# Reshaping a minibinder for a *Pseudoramibacter* oxidoreductase

The target is a 2-oxoacid:acceptor oxidoreductase family protein from *Pseudoramibacter alactolyticus*.

Target sequence: MAKAKGEETIGSPYPDRLDILCCMTESAYDTYGAQLRDGGLVVINTTLFGERKYPDNVKVLGIDTQAVTESVGNERGANLALLGAMAKGCDLIDVSNEELLLGCLNKKFKGNYECFKGGYDQAIEIK

Starting minibinder: QERERKEFRLKALKAFAKVAVMIQDSSDSEESEEKIKERLRSLVAEAANEFESEGGSEKAVEAFKNFLLRAIKLFFV

In silico complex, binder last:
């Protein structure tokens, strides 16, 4: 029986802490922020976040996703910009594999890779 | 071990990209939240099967699925 996040009644064999938290809105951070591990990564969408404080035990990157999507001309690419910022902060992403990313991102919607790269390139340290 | 970790990161990148596109596509439809969640789980299962078929160990594949589901939940919120 699988458990969703809102069903917090089970003991998991996996760590209770999040490694990475990507927040399009402050509501996402308010809901999940306390579950980050020491040294975990938070990525926030500064388009929708106001000024606020973050605990000392996490690394925080910010990205103005609206600025990226407006620059590219792809208003639907905000989550791709957030993903790009995540890739900058966590070393998960080998951006040299451009053909794989283009094949996945631009297949259906043009400009998605460009939004991802904008997020990667323009992400800034908060704190 | 090093090869498996590199494949994990590459497959995670590919899966996250596909999830982001799927969420983008779903914002145009009137699909119920439950249908969208089921499509996400199916996409994660497909990515995990691909990882396993390319030599991922059973433990690495299970860790991969759990990692994606936790990250996908955060993207959707």
């Amino acid at each position: 029986m699988a458990k969703a996040k809102g069903e917090e009644t089970i003991g998991s064999p996996y760590p209770d802490r999040l490694d990475i938290l990507c927040c399009m809105t402050e509501s996402a951070y308010d809901t999940y922020g306390a579950q980050l591990r020491d040294g975990g990564l938070v990525v926030i969408n500064t388009t929708l976040f106001g000024e606020r404080k973050y605990p000392d035990n996490v690394k925080v990157l910010g990205i103005d996703t609206q600025a990226v999507t407006e620059s590219v001309g792809n208003e639907r690419g905000a989550n791709l910009a957030l993903l790009g910022a995540m890739a900058k902060g966590c070393d998960l992403i080998d951006v040299s594999n451009e053909e794989l990313l283009l094949g996945c991102l631009n297949k259906k919607f043009k400009g998605n890779y460009e939004c991802f790269k904008g997020g990667y390139d323009q992400a800034i340290e908060i704190k | 071990q090093e090869r498996e970790r590199k494949e994990f990161r590459l497959k995670a990148l590919k899966a996250f990209a596909k999830v982001a596109v799927m969420i983008q596509d779903s914002s145009d439809s009137e699909e119920s939240e439950e249908k969208i969640k089921e499509r996400l789980r199916s996409l994660v299962a497909e990515a995990a099967n691909e990882f396993e078929s390319e030599g991922g160990s059973e433990k690495a594949v299970e860790a991969f699925k759990n990692f994606l589901l936790r990250a996908i939940k955060l993207f959707f919120v």

Every structure and every effect on binding described here is computed rather than measured.

## Design 1: A20D, I23V, Q24R

What happens when A20D, I23V and Q24R bring two charges into the binder's first helix?

Prediction: The modelled interaction gets weaker, and the starting design remains the parent. In the parent, Ala20 rests against target Leu80, while Gln24 hydrogen-bonds to target Asn112 and the Arg76 backbone. Binder Ile23 only grazes the target. Charged replacements may fit this arrangement poorly, but the variant cannot be placed reliably, so its contacts are unknown.

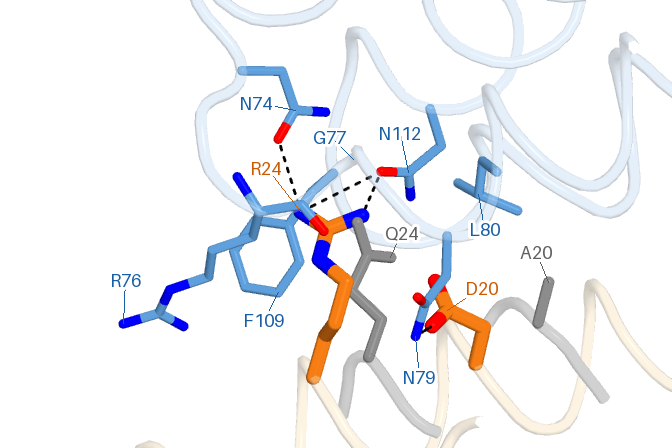
Q24R and A20D, with old side chains gray, new ones orange, and target residues including Arg76, Asn79 and Asn112 blue. Each close-up shows one of several predicted models, with close polar atoms joined by dashes; some don't hold up in repeat predictions, and the text doesn't count them.

## Design 2: E38R, K73I, V77Q

How does the binder respond to E38R in helix 2, with K73I and V77Q near its end?

Prediction: The substitutions are predicted to be tolerated, and the parent stays. Binder Ile73 packs against target Tyr32, which the lysine only brushed, while binder Gln77 gives up valine's packing on target Ala28 and Tyr32. These changes may offset each other. Binder position 38 makes no lasting contact either way.

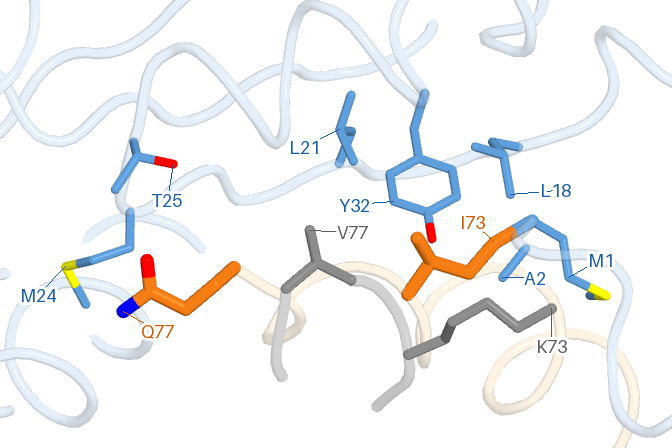
V77Q and K73I near target Met24, Thr25 and Tyr32.

## Design 3: R9K, L13V, E62R

What follows from the conservative R9K and L13V, together with the charge reversal E62R?

Prediction: A large predicted gain makes this the new parent. Binder Lys9 keeps arginine's contacts with target Asp91 and Leu92, adds packing on Ile93 and Asp94, and forms a backbone-to-backbone hydrogen bond with Asp94. Binder Val13 meets target Ile93 and Leu101 as leucine did, and binder position 62 stays outside the interface. Smaller side chains may let helix 1 settle against this target loop, although no substitution is tested alone.

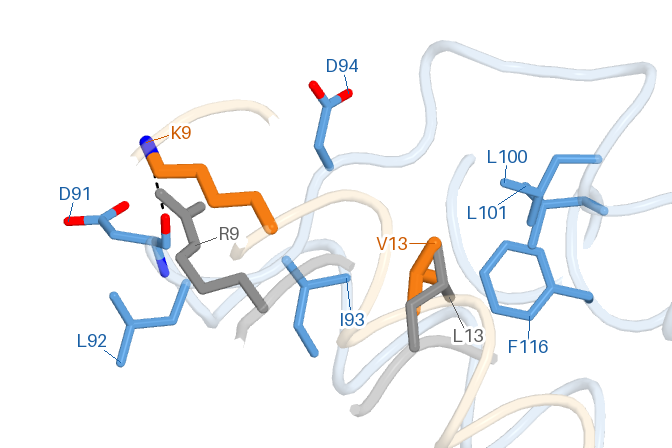
L13V and R9K beside target Asp91, Ile93, Asp94 and Leu101.

## Design 4: K11Y, V13I, F76L

Does a slightly larger side chain from V13I matter, alongside K11Y and F76L?

Prediction: The set is predicted to be harmless, but is not carried forward. Binder Ile13 retains valine's contacts and also reaches target Phe116, suggesting that this hydrophobic patch has room for an extra carbon. Binder positions 11 and 76 have no steady partner before or after.

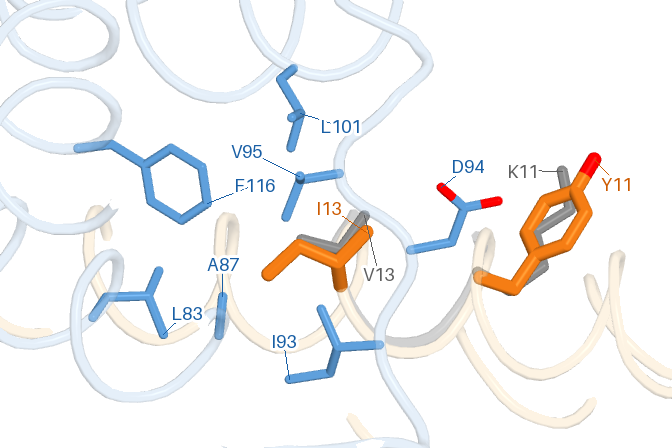
V13I and K11Y with target Ile93, Leu101 and Phe116.

## Design 5: V13M, V21L, V77Q

What if three valines become longer residues through V13M, V21L and V77Q?

Prediction: The design comes out behind in the prediction and is dropped. Binder Met13 spreads onto target Asp94 and Leu100, while binder Leu21 still meets target Leu105. Binder Gln77 trades packing for a backbone hydrogen bond to target Thr25. Since design 2 accommodates V77Q, the longer side chains in helix 1 are the likelier cause.

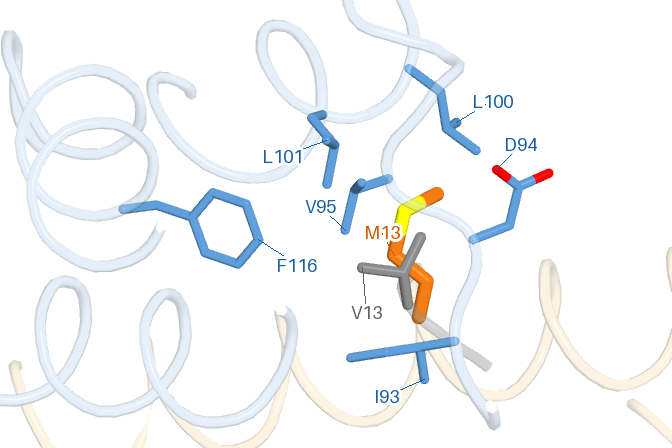
V13M among target Ile93, Asp94, Leu100 and Leu101.

## Design 6: F16L, L74F, F76Q

How does redistributing aromatic rings with F16L, L74F and F76Q affect the interface?

Prediction: The result is a large predicted loss, so the parent stands. Binder Phe16 lies against target Leu83, Met86 and Ile93, and leucine no longer reaches Met86. Binder Phe74 extends beyond target Leu21 to Leu18, Ile20 and Cys22, while binder Gln76 stays clear. The wider contact may fail to compensate for thinner packing under helix 1.

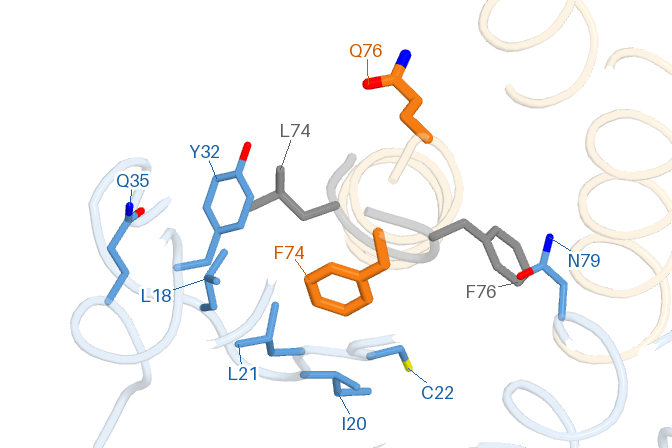
L74F and F76Q near target Leu18, Ile20, Leu21 and Cys22.

## Design 7: L10M, A17G, F76H

What do L10M, A17G and F76H do together?

Prediction: They are predicted to be very damaging and are not kept. Binder Met10 loses leucine's packing on target Asp94, and binder Gly17 lacks the methyl group that rested on target Leu105. Binder His76 finds target Tyr32, but the whole binder shifts. Glycine, which tends to destabilize helices, may contribute.

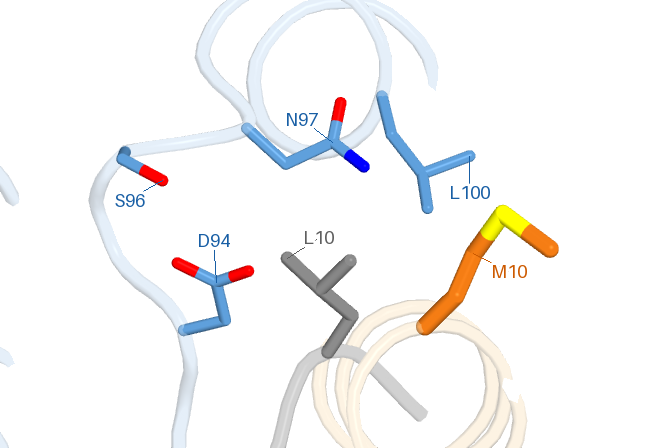
L10M beside target Asp94, Asn97 and Leu100.

## Design 8: A12V, F76Y, V77F

What comes of enlarging three side chains with A12V, F76Y and V77F?

Prediction: The modelled interaction gets much weaker, leaving the parent in place. Binder Phe77 keeps target Tyr32 but loses Ala28, and binder Val12 and Tyr76 make no lasting contact. The binder moves, breaking the backbone bond between its Lys9 and target Asp94. That may be the real cost, though the local contacts do not explain the movement.

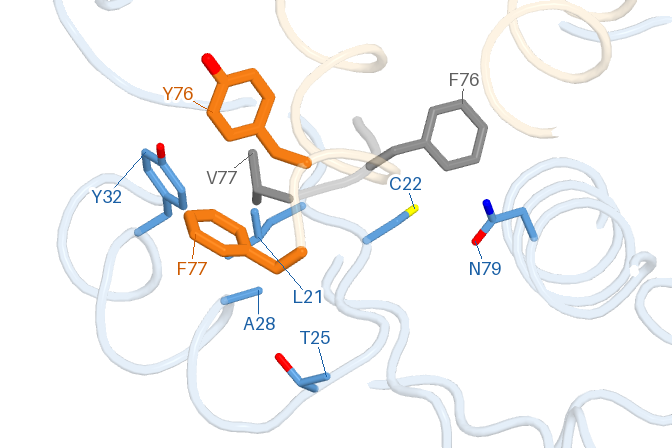
V77F and F76Y near target Ala28 and Tyr32.

## Design 9: F16L, A17Y, F75L

Suppose F16L and F75L remove two rings while A17Y adds one: which way does the balance tip?

Prediction: This design falls far behind in the prediction and is set aside. Binder Tyr17 reaches past target Leu105 to Leu80, Asn112 and Phe116, and binder Leu75 keeps target Leu83. However, binder Leu16 loses target Met86 and Ile93, and binder Lys9 releases target Asp94. The bulky tyrosine may win its contacts at the expense of its neighbors'.

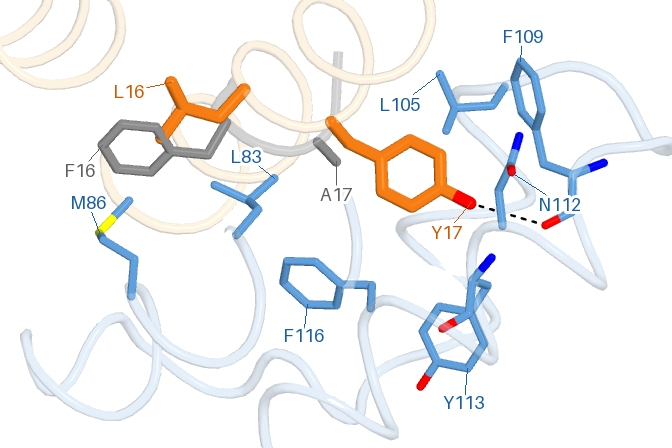
A17Y and F16L among target Leu83, Met86, Leu105 and Phe116.

## Design 10: F16W, L74I, F75H

How does the larger ring of F16W fare with L74I and F75H?

Prediction: The combination is predicted to be very harmful, and the parent is retained. Binder Trp16 keeps phenylalanine's partners and adds target Leu92. Binder Ile74 moves from target Leu21 to Cys22 and Met86, while the more polar binder His75 leaves target Leu83 for Tyr32 and the Cys22 backbone. These new contacts come with a shifted binder and, perhaps more importantly, another break in the backbone bond to target Asp94.

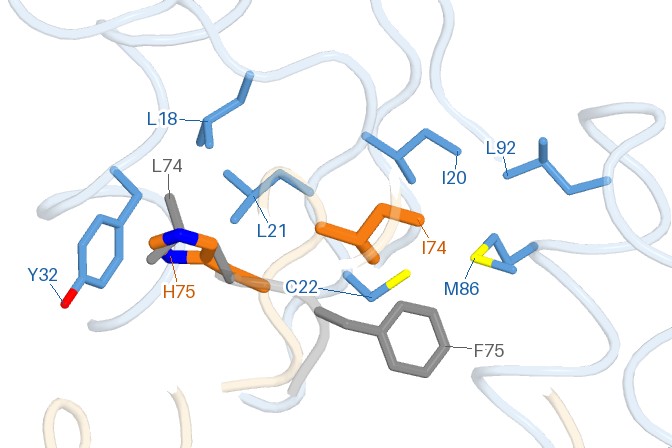
F75H and L74I beside target Leu21, Cys22, Tyr32 and Met86.

## Design 11: K59E, I72K, K73P

What is the effect of K59E, I72K and K73P, which put a proline in helix 3?

Prediction: They are predicted to be advantageous, and this design becomes the parent. None of the three positions steadily touches the target, before or after. Nearby, however, binder Arg70 gains backbone-to-backbone hydrogen bonds with target Asp19 and Ile20, and binder Ala71 packs against that isoleucine. Proline may reshape the helix end and free its backbone to pair with the target strand, but its role is not isolated.

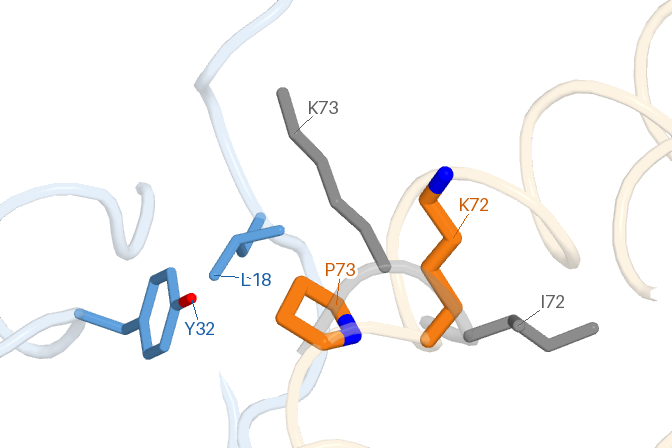
K73P and I72K near target Leu18 and Tyr32, with the old binder overlaid on the new pose.

## Design 12: K14E, F16L, A17T

Where do K14E, F16L and A17T, all midway along helix 1, leave the design?

Prediction: They give a predicted loss and are discarded. Binder Glu14 keeps target Leu100 and adds Cys104, while binder Thr17 meets target Leu105 as alanine did. Binder Leu16 again loses target Met86. That recurring gap points toward a preference for phenylalanine, although threonine's poor fit in helices could also matter.

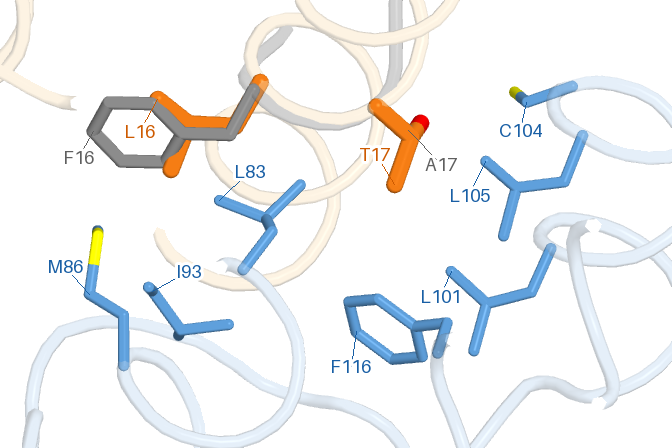
F16L and A17T with target Leu83, Met86, Ile93 and Leu105.

## Design 13: K6N, D25I, P73I

What happens when K6N and D25I remove charges and P73I replaces the proline?

Prediction: The modelled interaction weakens sharply, so the parent stays. Two salt bridges disappear: binder Lys6 to target Asp94, and binder Asp25 to target Lys108. In a shifted pose, binder Asn6 bonds to the target Ile93 backbone, and binder Ile73 meets target Cys22 and Met86. Design 2 accommodates isoleucine at that position, so the missing charges or missing proline seem likelier causes.

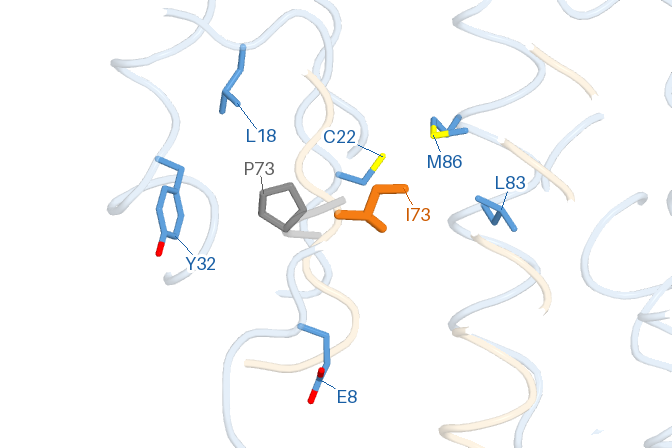
P73I near target Cys22, Tyr32 and Met86.

## Design 14: F8M, A17L, V77M

How do the hydrophobic exchanges F8M, A17L and V77M turn out?

Prediction: They are predicted to be strongly damaging and are left behind. Binder Met8 loses the ring's contact with target Leu92, and binder Met77 swaps target Tyr32 for Met24. Binder Leu17 adds target Leu83 and Phe116, but the binder is displaced and its Lys9 loses hydrogen bonds to the target loop. As with tyrosine, bulk at binder position 17 may lever the helix out of place.

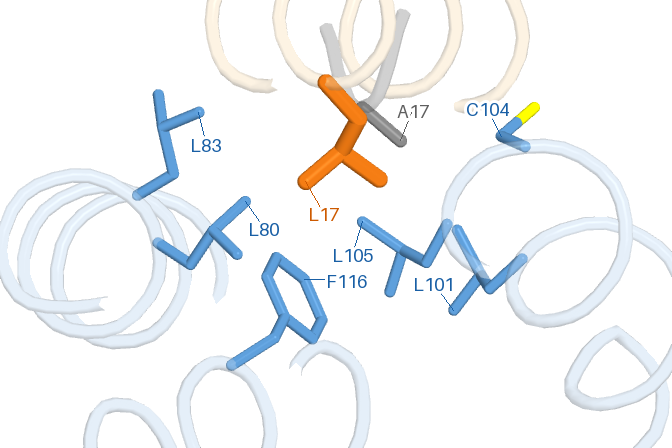
A17L among target Leu83, Leu105 and Phe116.

## Design 15: K9Y, V13H, A71M

What about introducing rings with K9Y and V13H, along with A71M?

Prediction: The predicted loss is large, and the parent holds. Its Lys9 grips the target loop, its Val13 sits among target Ile93, Leu101 and Phe116, and its Ala71 touches target Ile20. Crowding, or burying polar histidine among hydrophobic residues, could be responsible, but no dependable pose emerges to check this.

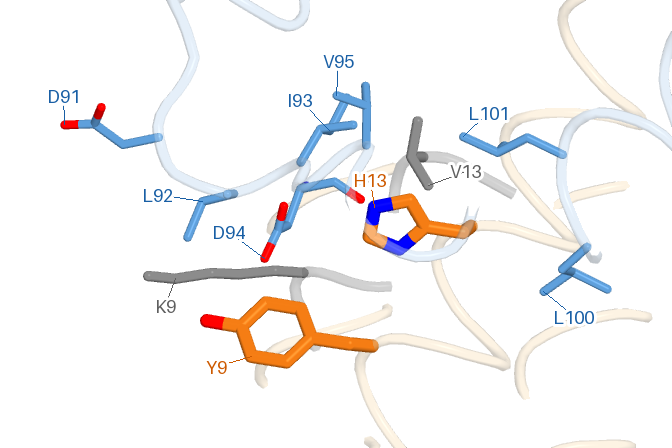
V13H and K9Y with target Asp91, Ile93, Asp94 and Leu101.

## Design 16: V19L, L74V, V77Q

Do V19L, L74V and V77Q change the picture?

Prediction: The design comes out about level in the prediction, so the parent is kept. Binder Val74 preserves packing on target Cys22 and adds a backbone hydrogen bond to it. Binder Gln77 only skims target Ala28 and Tyr32, and binder position 19 remains outside the interface. The terminal valine's packing again appears dispensable.

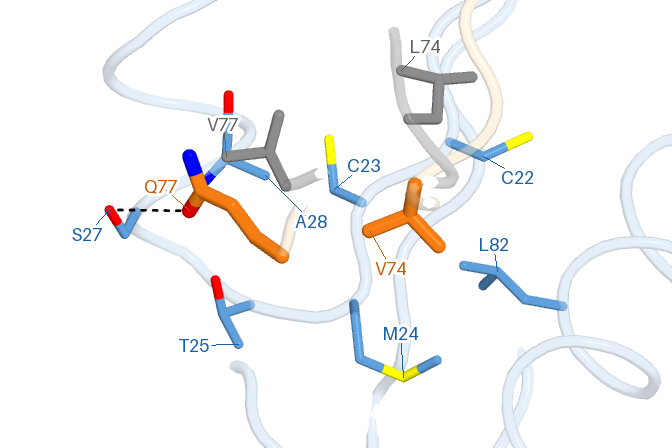
L74V and V77Q near target Cys22, Thr25 and Ala28.

## What this target wants from a binder

Design 11 is the best overall, far ahead of the start in the prediction. It carries R9K, L13V, K59E, E62R, I72K and K73P.

Final sequence: QERERKEFKLKAVKAFAKVAVMIQDSSDSEESEEKIKERLRSLVAEAANEFESEGGSEEAVRAFKNFLLRAKPLFFV

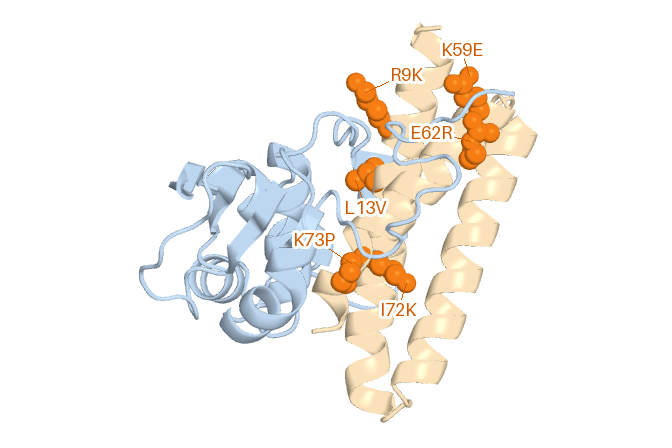
The final complex, with the target pale blue, the binder pale orange, and side chains that differ from the start as orange spheres.

The predictions favor a first helix with closely sized hydrophobic side chains: valine or isoleucine at 13, phenylalanine at 16, and alanine at 17 against target Leu105. Polar contacts flank them. Binder Lys6 and Lys9 hold the target loop around Asp94, binder Gln24 supplies hydrogen bonds, and binder Asp25 and Asp28 pair with target Lys108 and Arg76, respectively.

In helix 3, they favor backbone pairing from binder Arg70 to target Asp19 and Ile20, which appears in the design that introduces Pro73. Binder Phe67 and Phe75 provide aromatic packing, while valine at 74 and glutamine at 77 are tolerated.

The predictions argue against resizing binder positions 16 and 17, placing methionine or histidine at 13, charging 20 and 24, or removing the salt bridges. Because the substitutions come in groups, each preference is an inference. Across these designs, extra contacts that arrive with a displaced binder consistently accompany weaker predicted binding.